# Mutations in a nanobody designed against HPr

The target is the bacterial phosphocarrier protein HPr.

Target sequence: MAERELTISNKLGLHARASAKLVQLASRYKAAVFISARGREVNAKSIMGLMLLAAPKGTPIKLRTDGEDADAALAAAVDLFERKFDEGE

Starting nanobody, numbered sequentially along its chain: QVQLVESGGGLVQPGGSLRLSCVASGFPISTGINNWFRQAPGKEREFVAGVLRDDDLPYYADSVKGRFTVSRDDAKNTVYLQMNSLKPEDTGVYYCKRIDDRTLDVLWGQGTQVTVSS

Folding the sequences together gives this model.
């Protein structure tokens, strides 16, 4: 089990395209991937879960991974947030 | 000590090509995520291209897709960025960045200047 706290930095936040990228990335790993924001934890492999968070730029979040490749999954998810979902801003 | 050292930058005409290298020391590049970022004067550092740990699956910013290719040579402990069809807006300092899979420690190189101008 691994976890990391960070703040959403892309301009549009966890909108539909960013959420789809997170689902696609997380789904490459065997580990369970969760994201928490504003007192709610959802499955990062579920587009419906992510869209319910609707977390804007500036929202504190926690990523949590559990399973065989949990460390690699966490690193990949942190990287996606830190490169602003490839959105430039 | 651990470090990343970029090389291959220079002055090139629009439409030209450059190949950047990022040589890692003190750790195997296969144990983390390897990204290229760039920074133009007066702008924030922006993501350009990257490659995940044991996957040969690259990721690209929309602005460079189809023109740039990132690759990795684990035997030489080096990450490459092949830049084709260069434009003046590609001008900037190019940095390589590594995220360790296990510790999440971030390492940046010192940067290499790329200038695209006639």
């Amino acid at each position: 089990m691994a976890e990391r706290e960070l703040t959403i930095s892309n301009k549009l936040g966890l909108h539909a395209r960013a959420s789809a990228k997170l689902v696609q990335l997380a789904s490459r790993y065997k580990a369970a991937v969760f994201i928490s924001a504003r007192g709610r934890e959802v499955n990062a492999k579920s587009i419906m879960g992510l869209m319910l968070l609707a977390a804007p730029k500036g929202t504190p979040i926690k990523l949590r991974t559990d399973g065989e490749d949990a460390d690699a999954a966490l690193a990949a998810a942190v990287d996606l947030f830190e490169r602003k979902f490839d959105e430039g801003e | 000590q651990v470090q990343l050292v970029e090389s291959g930058g220079g002055l090139v005409q629009p439409g030209g090509s450059l190949r950047l290298s990022c040589v890692a020391s003190g750790f195997p590049i296969s144990t983390g995520i390897n990204n290229w970022f760039r920074q133009a004067p007066g702008k924030e550092r922006e993501f350009v291209a990257g490659v995940l740990r044991d996957d040969d699956l690259p990721y690209y910013a929309d602005s460079v897709k189809g023109r740039f290719t990132v690759s990795r040579d684990d035997a030489k402990n080096t990450v490459y960025l092949q830049m084709n069809s260069l434009k003046p807006e590609d001008t900037g300092v190019y940095y390589c960045k590594r995220i360790d899979d296990r510790t999440l420690d971030v390492l940046w190189g010192q940067g290499t200047q790329v200038t695209v101008s006639s």

All structures and binding effects described here are predicted by computation, not measured in the laboratory.

## Y59L

The first design replaces Y59, a CDR2 tyrosine of the binder that rests against the target's R83. The mutation is predicted to lower affinity sharply. Leucine still touches R83, and binder L57 gains contact with target R28, but the starting sequence remains the parent. A flat aromatic ring probably suits the arginine's guanidinium group better than a branched aliphatic chain does.

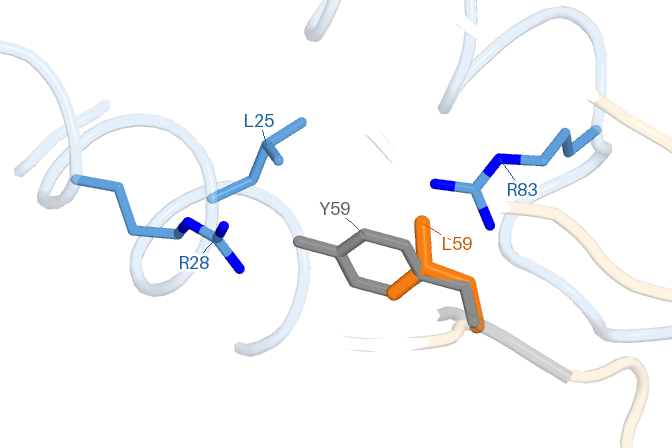
Y59L beside target L25, R28 and R83, with the old side chain in gray, the new one in orange and target residues in blue. Each close-up shows one of several predicted models, with close polar atoms joined by dashes; the description keeps to bonds found in a majority of the models.

## L57E

Also in CDR2, L57 only grazes the target's R28. With glutamate here, the computed verdict is an equivalent binder. E57 is just as marginal a contact and forms no salt bridge, which suggests that an opposite charge is of little use unless it is well placed. The parent keeps its leucine.

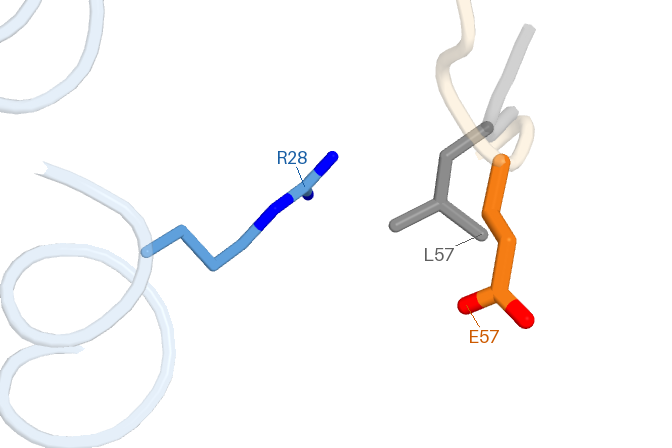
L57E with target R28.

## D101V

In CDR3, D101 lightly brushes D71, A72 and A75 on a target helix. Relative to the parent, D101V is predicted to benefit binding. Valine settles against A72 and A75, whose methyl groups offer a nonpolar surface and nothing to satisfy a carboxylate. Removing a negative charge near target D71 may also help. This design becomes the parent.

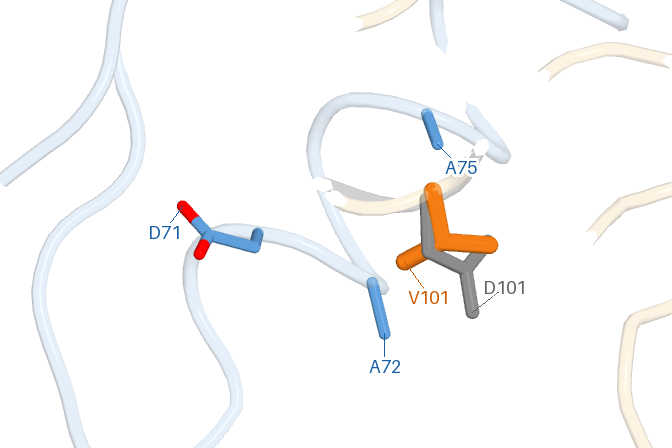
D101V with target D71, A72 and A75.

## I99L

The CDR3 residue I99 lies against the target's D79. From the modelling, it would seem that I99L leaves affinity higher. Leucine keeps that contact and also reaches target A75 and V78. The two side chains are isomers, so the gain probably comes from shape: branching one carbon farther from the backbone brings the methyl groups to the helix's nonpolar face. I99L joins D101V in the parent.

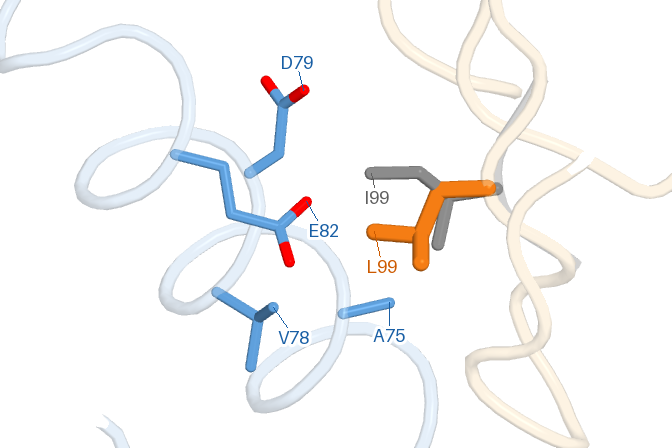
I99L with target A75, V78, D79 and E82.

## L104V

Farther along CDR3, L104 contacts R4 on a target strand and L74 and A75 on the helix. Following L104V, the target is expected to be bound less well than by the parent. Valine makes a backbone hydrogen bond to R4 and touches R4, L74 and V78, but it misses A75, while binder L99 loses V78. The shorter side chain seems to disturb the fit these neighbors share, and it is not retained.

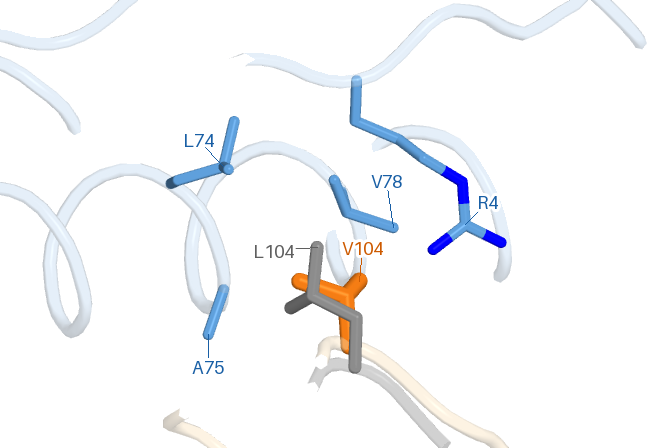
L104V with target R4, L74, A75 and V78.

## T103W

The adjacent CDR3 residue, T103, makes only glancing contact with target R4. Tryptophan in its place is expected to weaken the complex. The large ring finds no lasting partner on the target, so its bulk adds no packing. The contacts do not otherwise explain the loss, and the parent keeps threonine.

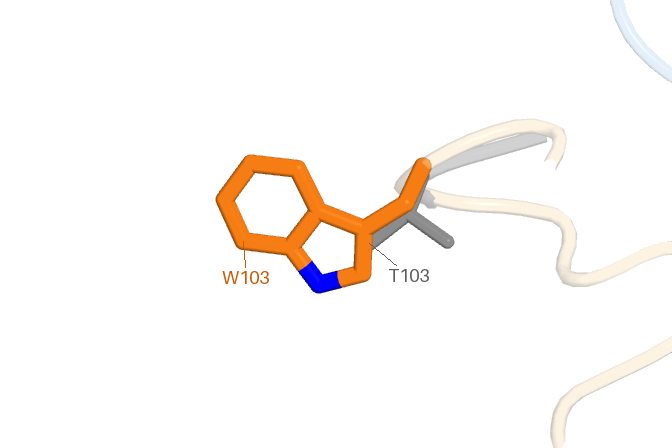
T103W, with no target residue near enough to be drawn.

## D55I

D55 in CDR2 forms a salt bridge with target R28 in the starting complex, but has no stable target contact in the current parent. The D55I variant is predicted to preserve affinity. Isoleucine does lie against target R28 and Y29, so a new contact need not bring a gain. Its benefit may be offset by the loss of a negative charge near the arginine. The mutation is not carried forward.

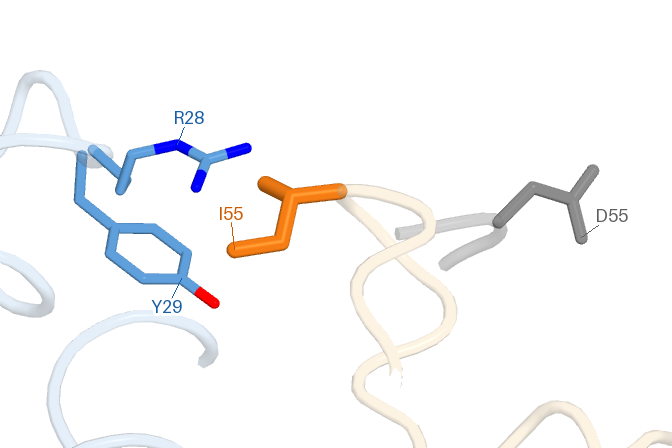
D55I with target R28 and Y29, the old binder overlaid on the new pose.

## L99Y

This design puts tyrosine at CDR3 position 99, where leucine covers the target's A75, V78 and D79. The computed verdict is a greatly impaired binder. Tyrosine keeps V78 and D79 but gives up A75. A long, rigid ring probably cannot follow the helix surface as leucine does, and its hydroxyl may be costly to bury. Leucine stays.

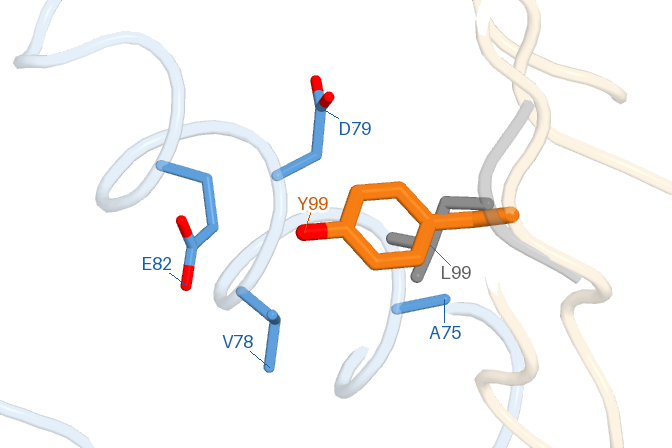
L99Y with target A75, V78, D79 and E82.

## L104S

Here a small polar serine replaces the CDR3 leucine that spans target R4, L74 and A75. Compared with the parent, L104S is predicted to be detrimental to binding. Only a backbone hydrogen bond to R4 is left at this position, and binder V101 also loses its hold on target A75. As with valine, that bond apparently cannot make up for leucine's nonpolar packing. The parent is unchanged.

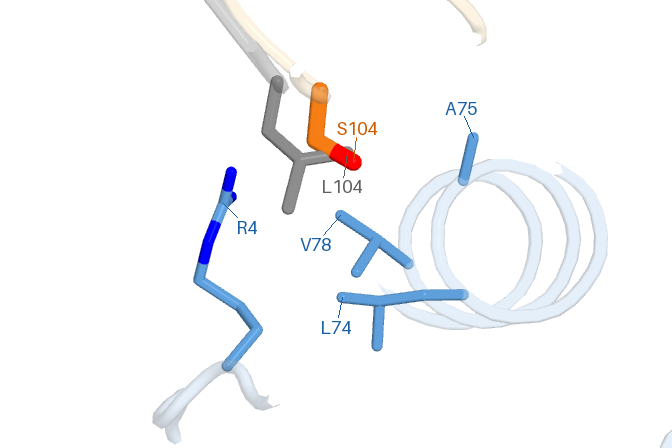
L104S with target R4, L74, A75 and V78.

## L104F

Phenylalanine offers a larger replacement for the same leucine, which sits against target R4, L74 and A75. The prediction suggests that L104F leaves affinity far lower. The ring keeps all of those partners and adds V78, but binder L99 loses target A75. Crowding within CDR3 is a plausible cause. Since smaller and larger residues both fare worse, the site appears to select for leucine's size and shape, and leucine is kept.

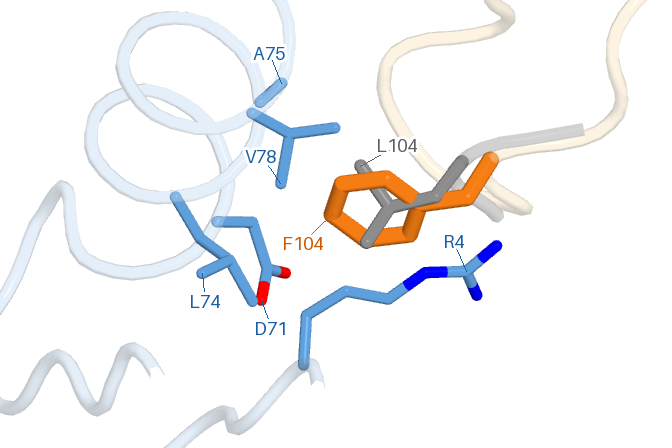
L104F with target R4, D71, L74, A75 and V78.

## V101D

In the current parent, V101 of CDR3 is seated against target D71, A72 and A75, and this design restores the original aspartate. After V101D, the target is expected to be bound less well. Aspartate only skims D71 and A75. The reversal supports the inference that this patch prefers a nonpolar residue to an acid, now with L99 present as well. Valine remains.

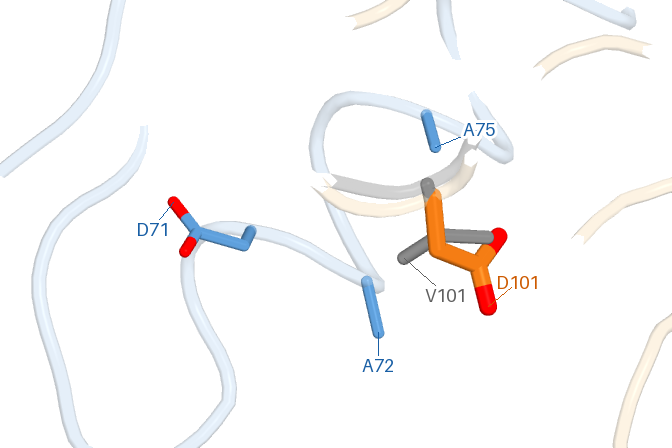
V101D with target D71, A72 and A75.

## V101I

Isoleucine adds one carbon to the valine that meets target D71, A72 and A75. V101I is expected to leave the strength of the complex about the same. Isoleucine covers A72 and A75 but no longer D71, and the binder's framework residue F37 loses contact with target R83. Either β-branched nonpolar residue seems sufficient for the alanine pair. With no clear gain, the parent keeps valine.

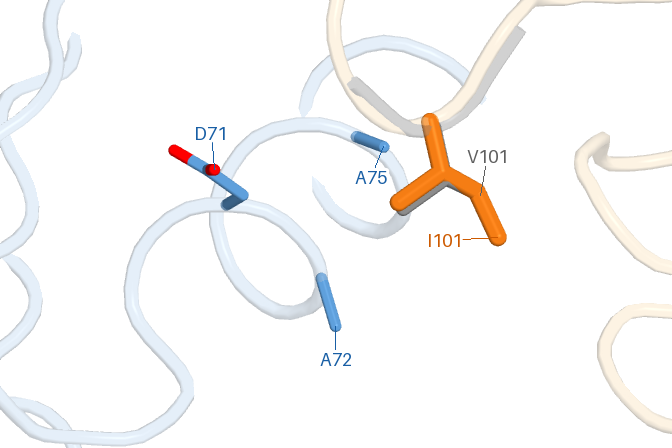
V101I with target D71, A72 and A75.

## N35Y

In CDR1, N35 forms a hydrogen bond with the target's D79. The N35Y variant is predicted to lower affinity severely. No reliable bound arrangement emerges, so its new contacts cannot be described. A likely explanation is that tyrosine is too large for the space and cannot reproduce the short amide's bond to the carboxylate. Asparagine is retained.

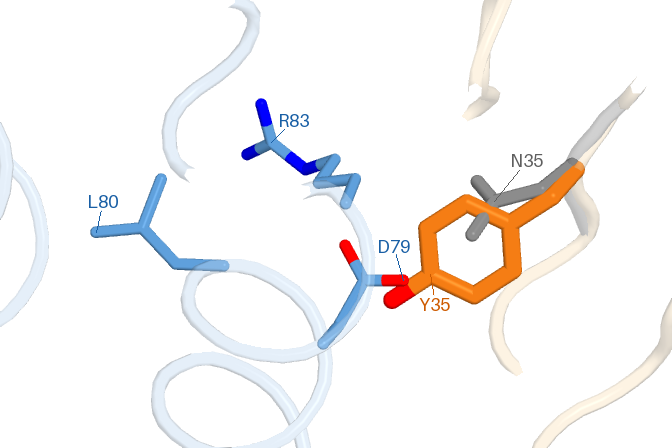
N35Y with target D79, L80 and R83, the variant overlaid on the earlier design's pose.

## L99F

Phenylalanine now replaces the CDR3 leucine lying across target A75, V78 and D79. The computed verdict is an impaired binder. The ring touches the same residues, although binder F37 parts from target R83. An aromatic ring may shift the binder in order to fit, and the larger loss with tyrosine hints that a hydroxyl compounds the difficulty. L99 stays in the parent.

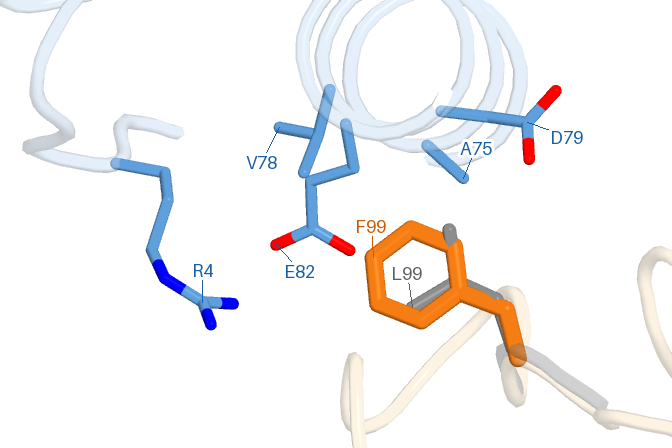
L99F with target R4, A75, V78, D79 and E82.

## D56Y

D56 in CDR2 lies against target R28 and forms a salt bridge with it. Relative to the parent, D56Y is predicted to be roughly neutral for binding. Tyrosine makes no persistent target contact, so the salt bridge is lost at little apparent cost. Such pairs often contribute little when exposed to water, which may be the case here. The parent keeps aspartate.

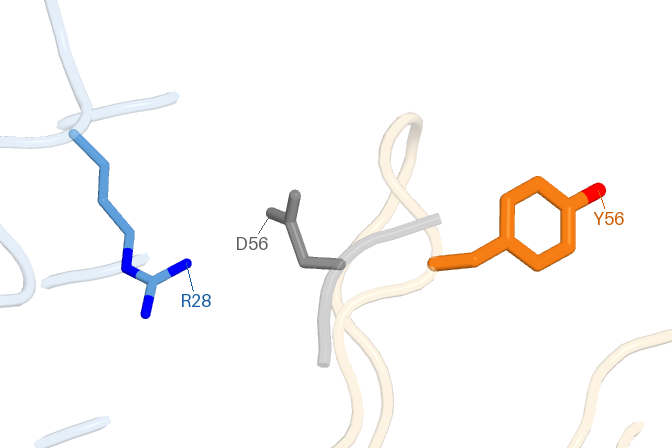
D56Y with target R28.

## L99A

Alanine trims the CDR3 side chain that contacts target A75, V78 and D79 to a single methyl group. In the prediction, L99A appears to leave affinity lower. A99 has no sustained contact with the target, presumably because it is too short to reach the helix. Leucine is kept, having outperformed a smaller residue, its own isomer and both aromatics tried.

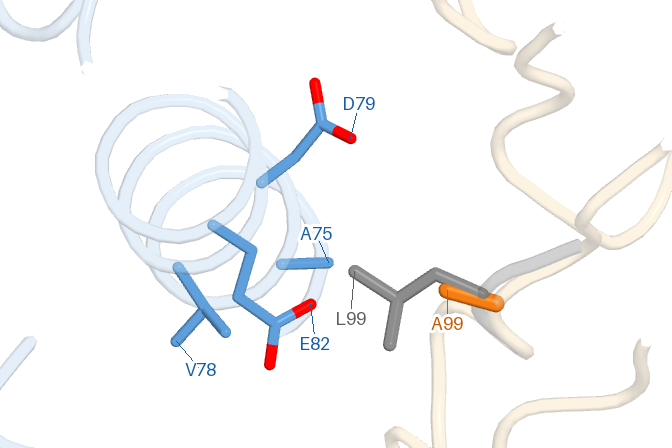
L99A with target A75, V78, D79 and E82.

## I99L+D101V and the preferences of HPr

The best design overall is I99L+D101V. It is predicted to bind far better than the starting nanobody, and its interface is modelled with confidence.

Final sequence: QVQLVESGGGLVQPGGSLRLSCVASGFPISTGINNWFRQAPGKEREFVAGVLRDDDLPYYADSVKGRFTVSRDDAKNTVYLQMNSLKPEDTGVYYCKRLDVRTLDVLWGQGTQVTVSS

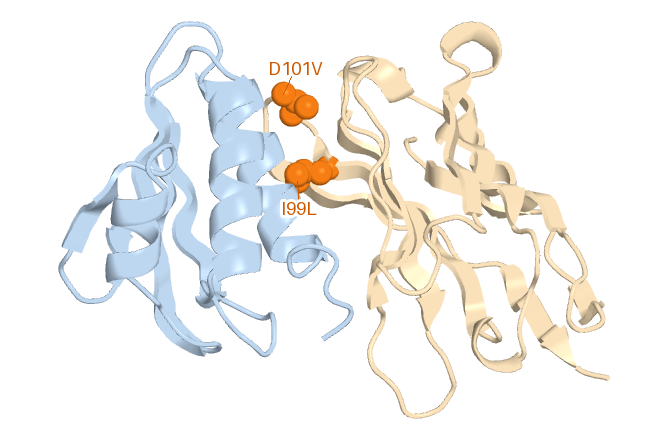
The whole final complex, with HPr in pale blue, the nanobody in pale orange and the side chains that differ from the start as orange spheres.

The predictions favor closely fitted aliphatic side chains in CDR3, gathered around the target's A75. Binder position 99 does best with leucine, covering target A75, V78 and D79. Position 101 suits valine or isoleucine against target A72 and A75, and position 104 suits leucine between target R4, L74 and A75. These residues seem to pack as a group, since every replacement of L104 also costs a neighbor a contact.

Outside this cluster, the predictions favor keeping binder N35 for its hydrogen bond to target D79 and the aromatic Y59 against target R83, although each was tested with only one alternative. The final model also places binder I33 on target A75 and D79, F37 on R83, and F47 on R83 and D86. Salt bridges join binder E44 to target K84 and binder K97 to target E82. None of these binder residues was varied, so their individual contributions are unknown.

The mutations at binder positions 55, 56 and 57, near target R28, make little predicted difference. The choices to avoid, according to the predictions, are aromatic or undersized residues at 99 and 104, aspartate at 101, tryptophan at 103, tyrosine at 35 and leucine at 59. On this surface, a side chain's fit appears to matter more than how many target residues it touches.